# Reading a nanobody interface, swap by swap

The target is a YCII-related domain-containing protein from Lactobacillales, and the sequence here may be one domain of it. The binding site is mostly helical, mixing hydrophobic side chains with polar and charged ones. The binder is a nanobody of 120 residues, with three variable loops, CDR1 to CDR3, on a supporting framework.

Target sequence: MNLFIATLKTQTRYTESEAFQQAKNIHADYYKALIPQGKFLMSGPALTEAGEFDGGIFVFRVESREVAKGIMAHDPLVQAGFSNYSLMEFNPILKHPALEAIFRIG

Starting nanobody: QVQLVETGGGLVQAGGSLRLSCAASGNISSILMRGWFRQAPGKQRELVAAIFRTGPTIYADSVKGRFTISRDNTKGSVYLQMNSLKPEDTAVYYCAARIEIGGVKLERYWGRGTQVTVSS

Co-folded model of the target and the binder:
Amino acid sequence: MNLFIATLKTQTRYTESEAFQQAKNIHADYYKALIPQGKFLMSGPALTEAGEFDGGIFVFRVESREVAKGIMAHDPLVQAGFSNYSLMEFNPILKHPALEAIFRIG
Amino acid sequence: QVQLVETGGGLVQAGGSLRLSCAASGNISSILMRGWFRQAPGKQRELVAAIFRTGPTIYADSVKGRFTISRDNTKGSVYLQMNSLKPEDTAVYYCAARIEIGGVKLERYWGRGTQVTVSS
């Protein structure tokens, strides 16, 4: 199992639209359904220096980059074309001891 | 690969109704989302309504409550029921599909469009 960090950025022209707000609710439900599967560790808003929403950050623990790409491809905001994502693999060499049990889940 | 064919456009009086249909053929099992977009002269193509394979729908604010998207999974068709039409709804309406390839890549396919004209 490897860690993957995804960023999700919404195209500016959509941020005020009603269709985007509807898709955000579907998007939230999509990730909530992933929590019991043990593949999704955490997510939250990325914020600008002024404290404004600047996309989302998602952390997965999955067996491959292909699985992580599949999760992001099925995100309702990506499907609808409102948002784009990037993905990077993360190897936590230095980490707080309290996180050791999380990374040993197999 | 997916082919999309729209039908049902035309000329209608304000307050009237039209129903657009979009038939899909080819690898329809790979479709994650289907929708309708529209483009008025001099404007960008914009989402009108979409339906996800998992069932949820989304609508542009300007059409919410007047338009209804639906599908027939057995025929691979998607429909747009347009009620209470306004001159502002005049546009070319395009059927669109979002397709997964290899489980990870998304591609978008378009129909050729159908004209909807709402006269006052």

Every structure and binding effect described here is a computational prediction, not a measurement. Residues are numbered sequentially along each chain rather than by an antibody scheme.

At the start, the nanobody's CDR1 lies against target His74, Gln79 and Ala80. CDR2 spans target Gln22, Ala23, Ile26, Pro76, Gln79 and Phe82, while CDR3 follows the target from Lys69 to Ala80. The framework reaches target Glu18 and Phe82. Each step makes one or more swaps in the best design so far and is judged against it.

## Step 1: phenylalanine 52 to aspartate

The predicted affinity of the Asp52 variant, set against the starting design, comes out far behind. In CDR2, the binder's Phe52 rests on target Ile26, Pro76 and Gln79. With aspartate, the nanobody cannot be placed reliably on the target. A short, charged side chain is probably a poor substitute for a ring on this largely hydrophobic patch, and Phe52 stays.

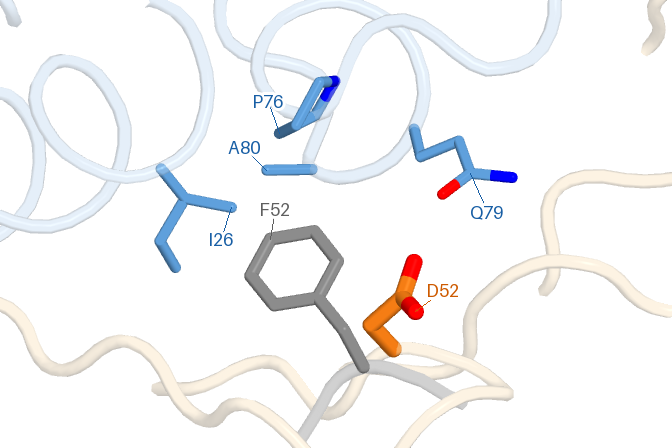
Phenylalanine 52 to aspartate, with the old side chain in gray, the new one in orange, and target Ile26, Pro76, Gln79 and Ala80 in blue. In every panel, a dashed line is a polar contact in that particular model; the discussion ignores those that don't recur across predictions.

## Step 2: glutamate 100 to leucine

With leucine at 100, the binder's predicted affinity rises. Glu100, in CDR3, hydrogen-bonds to target His74, whereas leucine only grazes Ala73 and His74. The binder's Leu106 also gains contact with target Gln79. One reading is that the hydrogen bond does not repay the cost of drawing a charge partly out of water. Leu100 is carried forward.

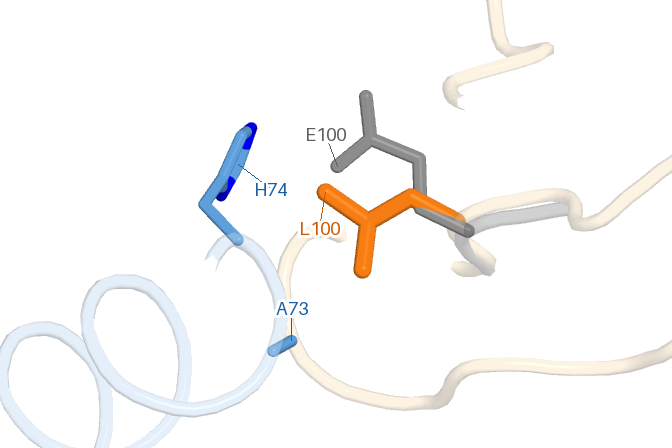
Glutamate 100 to leucine, beside target Ala73 and His74.

## Step 3: phenylalanine 52 to valine, tyrosine 59 to tryptophan, leucine 106 to isoleucine, arginine 108 to lysine

This variant is predicted to be strongly affinity-lowering, and no dependable model of the complex emerges. Besides removing the Phe52 ring, it alters binder Tyr59, whose backbone bonds to target Gln22; Leu106, which sits on target Val78 and Gln79; and Arg108, which now only skims target Ala80 and Gly81. The effects cannot be separated here, and all four swaps are dropped.

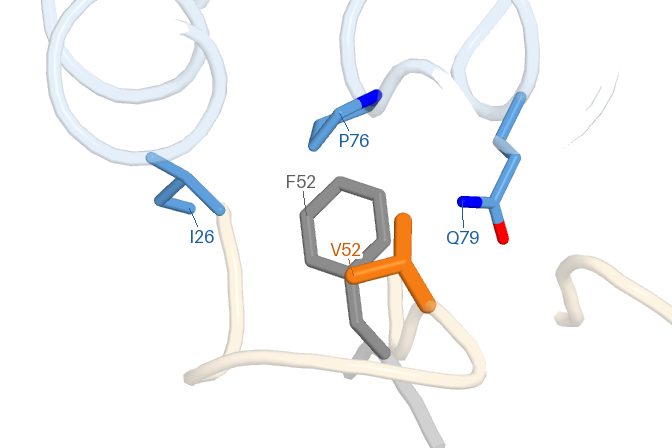
Phenylalanine 52 to valine, with target Ile26, Pro76 and Gln79.

## Step 4: leucine 106 to isoleucine

For isoleucine at 106 alone, the prediction is a large setback. The fit of this CDR3 leucine against target Val78 and Gln79 gives way to an uncertain placement of the whole binder. Isoleucine has the same size but branches closer to the backbone, so shape seems to matter. This swap could be enough to explain step 3, and Leu106 stays.

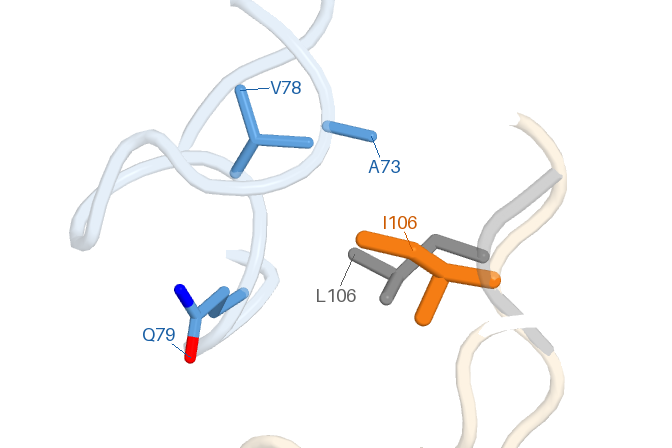
Leucine 106 to isoleucine, near target Ala73, Val78 and Gln79.

## Step 5: leucine 32 to methionine, phenylalanine 52 to tyrosine, tyrosine 59 to phenylalanine, leucine 106 to phenylalanine

In computed affinity, this variant comes out far behind the best design so far. Binder Leu32, in CDR1, lies on target His74 and Gln79, and Phe52 and Leu106 touch that same glutamine. After the swaps, the binding geometry is unresolved. Each looks mild, but reshaping several neighbors of one target residue may be too much. None is kept.

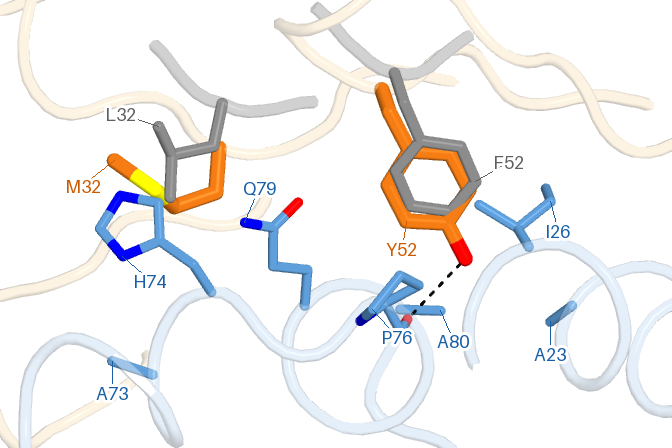
Phenylalanine 52 to tyrosine and leucine 32 to methionine, with target Ile26, His74, Pro76 and Gln79 among the residues drawn.

## Step 6: leucine 32 to methionine, arginine 98 to glutamine, leucine 106 to histidine, arginine 108 to glutamine

With these swaps, expected affinity falls sharply. Beforehand, Arg98 in CDR3 lies along target Gln79 and hydrogen-bonds to its backbone; afterwards there is no trustworthy arrangement to inspect. Shortening that arginine and putting polar histidine by target Val78 are both plausible causes, though neither is isolated. The set is discarded.

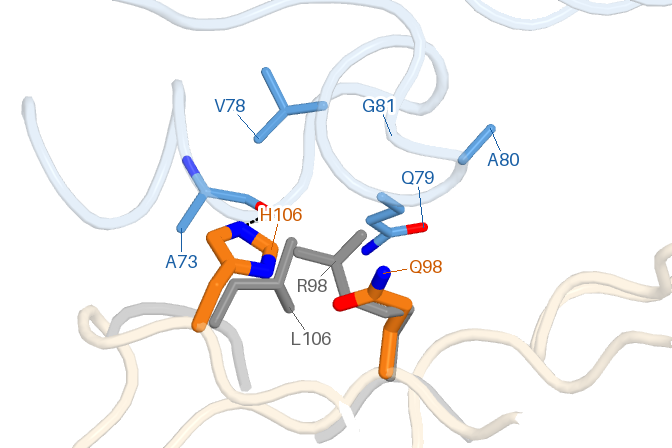
Leucine 106 to histidine and arginine 98 to glutamine, around target Ala73, Val78, Gln79, Ala80 and Gly81.

## Step 7: leucine 32 to alanine, phenylalanine 52 to tyrosine, arginine 53 to serine, valine 104 to asparagine

The combination is modelled as strongly affinity-lowering and is set aside. Binder Ala32 keeps target Gln79 but loses His74, and Asn104 keeps target Lys69 but loses Glu66. Position 53 has no stable contact either way. Tyr52 retains the ring's contacts and adds a hydrogen bond to the backbone of target Pro76, while binder Leu100 settles onto target Ala73 and His74. New contacts, then, do not guarantee a better design.

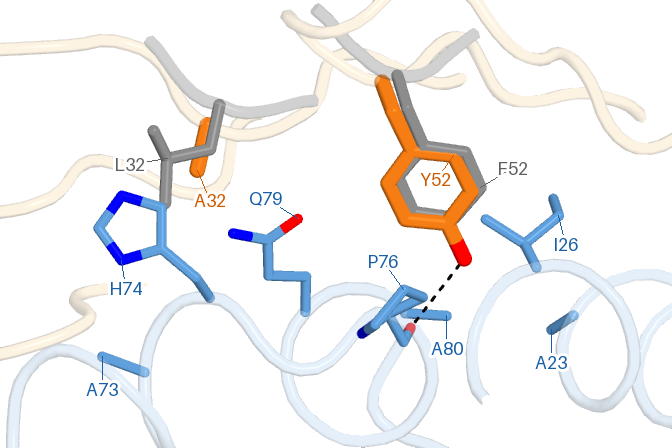
Phenylalanine 52 to tyrosine and leucine 32 to alanine, with target residues including Ile26, His74, Pro76 and Gln79.

## Step 8: valine 104 to asparagine

Asparagine at 104 alone amounts to a roughly neutral change in predicted binding. This CDR3 position again gives up target Glu66 and holds on to Lys69, apparently at little cost. The loss in step 7 therefore probably involves the other swaps. The best design so far keeps Val104.

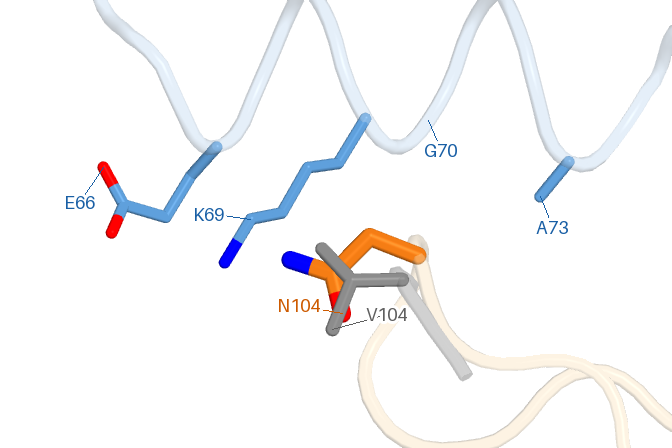
Valine 104 to asparagine, facing target Glu66, Lys69, Gly70 and Ala73.

## Step 9: arginine 98 to asparagine

The Asn98 variant trails the best design so far by a wide margin in predicted affinity. Asparagine still bonds to the backbone of target Gln79, and binder Arg108 gains a bond there too. However, Arg98's packing against Gln79 is gone, as is the salt bridge from framework Lys64 to target Glu18. Arginine's length seems to matter beyond its hydrogen bonding, and it stays.

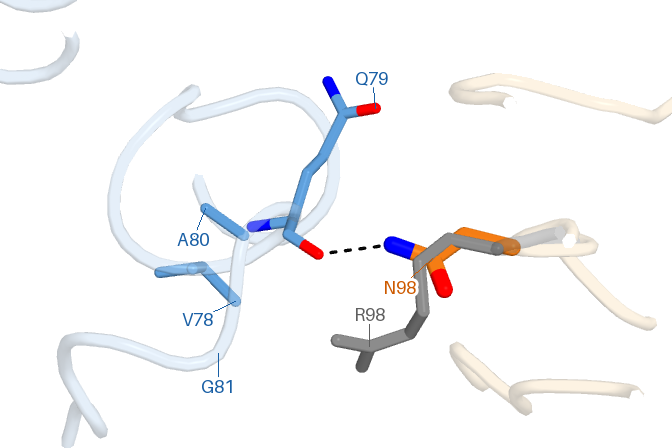
Arginine 98 to asparagine, beside target Val78, Gln79, Ala80 and Gly81.

## Step 10: arginine 108 to tryptophan

With tryptophan at 108, computed affinity rises. The CDR3 arginine only brushes target Ala80 and Gly81, while tryptophan rests against Ala80. Covering that small hydrophobic residue with a broad ring plausibly outweighs the contact lost between binder Leu106 and target Gln79. Trp108 joins Leu100 in the best design so far.

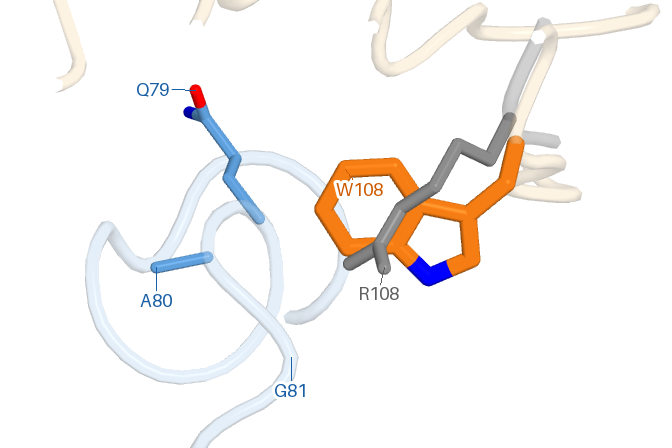
Arginine 108 to tryptophan, with target Gln79, Ala80 and Gly81.

## Step 11: methionine 33 to leucine, isoleucine 99 to valine, valine 104 to tyrosine, lysine 105 to glutamate

This variant is predicted to be affinity-enhancing. In CDR1, Leu33 meets target Gln79 and Ala80 just as methionine does, and Tyr104 inherits valine's contacts with target Glu66 and Lys69. CDR3 positions 99 and 105 have no lasting contact before or after. The contacts do not explain the gain, so no single swap earns the credit. All four are carried forward.

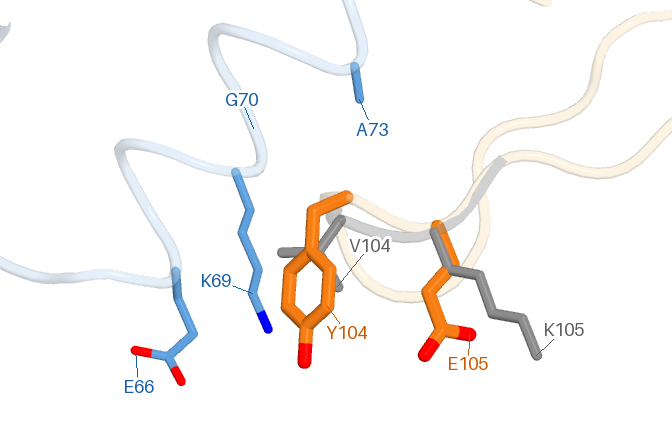
Valine 104 to tyrosine and lysine 105 to glutamate, with target Glu66, Lys69, Gly70 and Ala73.

## Step 12: leucine 32 to histidine, arginine 53 to serine, proline 56 to leucine, threonine 57 to serine

The prediction for this set is a large setback. Binder His32 hardly reaches target His74 and Gln79. In CDR2, Ser53 and Ser57 lose glancing contacts with target His74 and Ile26 respectively, while Leu56 stays on Ile26. Target Gln79 loses binder Phe52 but regains Leu106. A looser fit across CDR1 and CDR2 may be responsible, and the swaps are dropped.

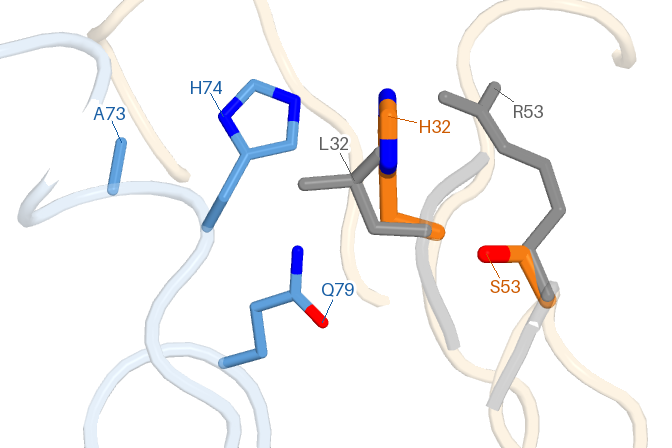
Leucine 32 to histidine and arginine 53 to serine, near target Ala73, His74 and Gln79.

## Step 13: leucine 32 to alanine, isoleucine 58 to arginine, leucine 106 to methionine, tryptophan 108 to tyrosine

Set against the best design so far, this variant's expected affinity comes out far behind, and its position on the target is uncertain. Ile58, in CDR2, nestles among target Gln22, Ala23 and Phe82, where a long, charged arginine may fit poorly. The other three swaps also alter packing residues, so the cause remains open. None is retained.

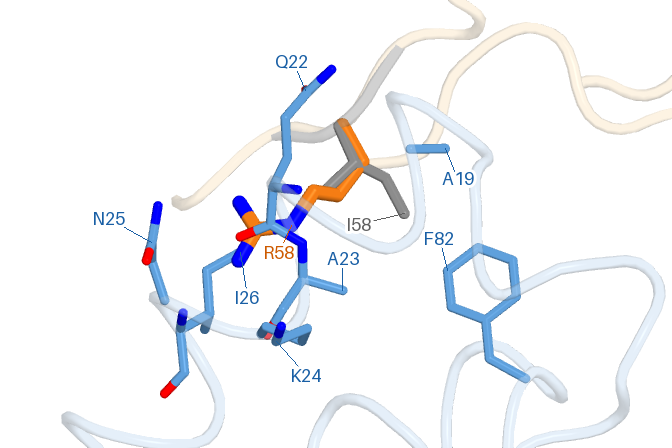
Isoleucine 58 to arginine, laid onto the earlier design's pose, with target residues including Gln22, Ala23, Ile26 and Phe82.

## Step 14: leucine 106 to phenylalanine

With phenylalanine at 106, predicted affinity falls steeply. Leucine at this stage sits against target Ala73 and Val78, and the variant yields no convincing complex. The ring is hydrophobic but probably too wide and rigid for the space. As in step 4, hydrophobicity alone seems insufficient, and Leu106 remains.

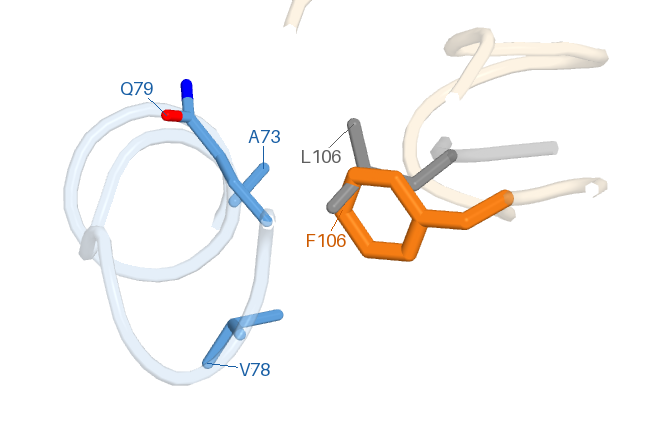
Leucine 106 to phenylalanine, beside target Ala73, Val78 and Gln79.

## Step 15: leucine 106 to arginine

The Arg106 variant is computed to be strongly affinity-lowering. Arginine still lies on target Ala73 and Val78, but contacts elsewhere give way: binder Leu32 leaves target His74, Leu33 leaves target Gln79, and Arg98 loses its bond to the backbone of target Val78. Accommodating the longer, charged side chain may shift the neighboring loops. The swap is rejected.

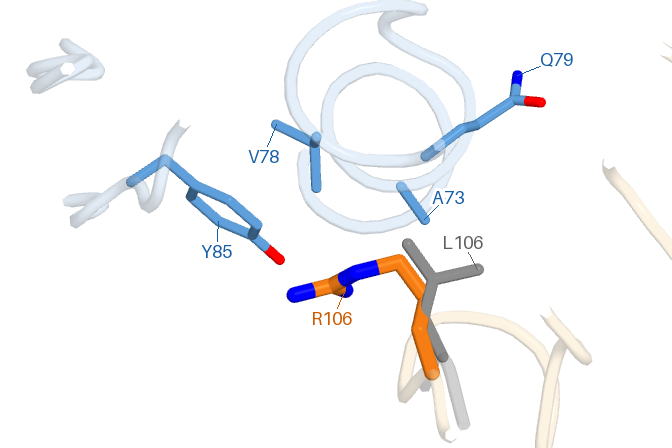
Leucine 106 to arginine, with target Ala73, Val78, Gln79 and Tyr85.

## Step 16: leucine 32 to glutamate, phenylalanine 52 to leucine, tyrosine 104 to methionine, leucine 106 to tyrosine

Taken together, these swaps are a large predicted setback and are not kept. They put a charge by target His74 and Gln79, remove the rings facing target Ile26 and Lys69, and add one by target Val78. The new contacts cannot be read with confidence. Step 14 makes the ring at binder position 106 a suspect, without clearing the others.

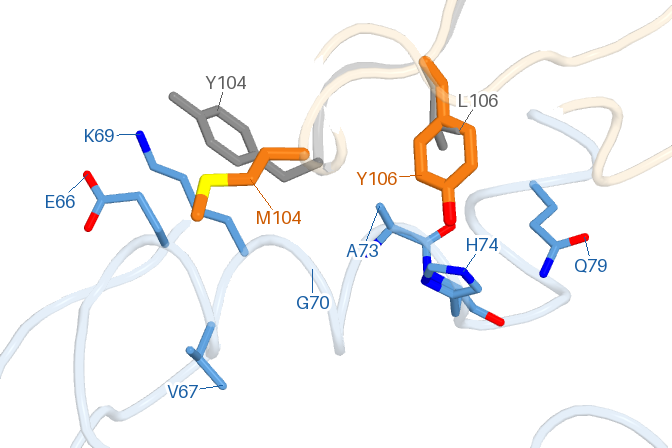
Tyrosine 104 to methionine and leucine 106 to tyrosine, laid onto the earlier design's pose, with target residues including Glu66, Lys69, Ala73 and Gln79.

## Step 17: leucine 32 to valine

The modelled affinity of the Val32 variant comes out about even with the best design so far. Valine keeps target Gln79 but loses His74. Binder Leu33 and Phe52 also let go of Gln79, while Leu106 picks it up. A somewhat smaller hydrophobic residue thus seems acceptable, and its contact with His74 dispensable. With no gain, Leu32 stays.

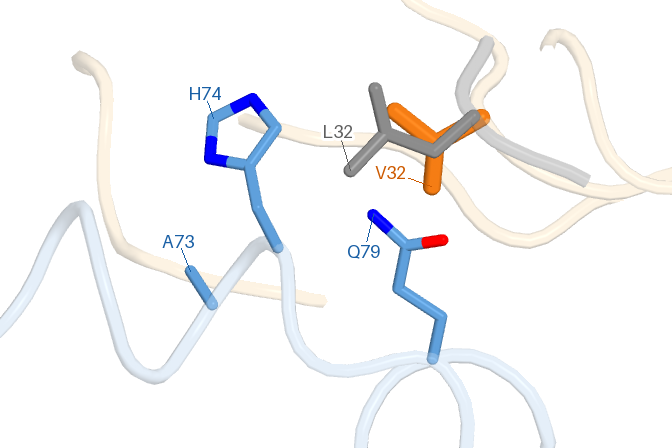
Leucine 32 to valine, near target Ala73, His74 and Gln79.

## Step 18: phenylalanine 52 to valine, proline 56 to glycine, tyrosine 59 to aspartate, tyrosine 104 to glutamate

With these swaps, predicted affinity falls a long way, and no reliable placement is found. Beforehand, binder Phe52 and Pro56 cover target Ile26, the Tyr59 backbone bonds to target Ala19 and Gln22, and Tyr104 lies on target Glu66 and Lys69. Lost hydrophobic cover, a floppier CDR2 and an acid near target Glu66 could each contribute. The set is dropped.

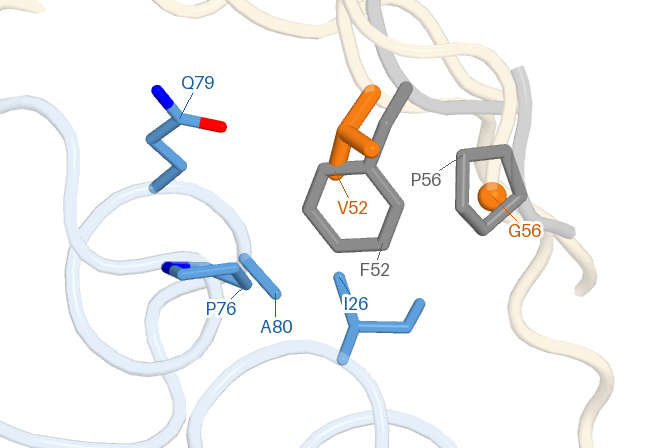
Phenylalanine 52 to valine and proline 56 to glycine, with target Ile26, Pro76, Gln79 and Ala80.

## The resulting design

The overall best is the design from step 11. It carries methionine 33 to leucine, isoleucine 99 to valine, glutamate 100 to leucine, valine 104 to tyrosine, lysine 105 to glutamate and arginine 108 to tryptophan. Its predicted binding is far better than that of the start, and its interface is modelled with confidence.

Final nanobody: QVQLVETGGGLVQAGGSLRLSCAASGNISSILLRGWFRQAPGKQRELVAAIFRTGPTIYADSVKGRFTISRDNTKGSVYLQMNSLKPEDTAVYYCAARVLIGGYELEWYWGRGTQVTVSS

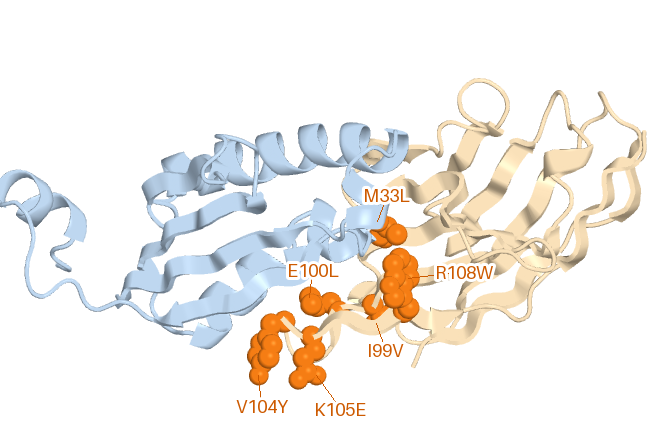
The whole final complex, with the target in pale blue, the binder in pale orange and the side chains that differ from the start as orange spheres.

## What this target wants from a binder

The predictions favor closely fitted, mostly hydrophobic cover over the target from Ala73 to Phe82 and around Ile26. Single swaps give the clearest support to three original binder residues: Phe52, with its ring on target Ile26, Pro76 and Gln79; Arg98, reaching along target Gln79 to bond with the backbone; and Leu106, whose shape suits target Ala73 and Val78. They also favor leucine over glutamate at 100, and tryptophan over arginine at 108, against target Ala80.

Binder Leu33, Leu47, Pro56 and Ile58 add hydrophobic contact, the Tyr59 backbone supplies hydrogen bonds, and Lys64 pairs with target Glu18, although none is tested alone. There is some latitude at binder position 32, which takes leucine or valine, and at 104, where asparagine matches valine and tyrosine belongs to a favorable combination.

The predictions argue against aspartate at 52, shortening 98 to asparagine, and isoleucine, phenylalanine or arginine at 106. They favor preserving those fitted side chains and trying hydrophobic ones where a charged residue makes only limited contact.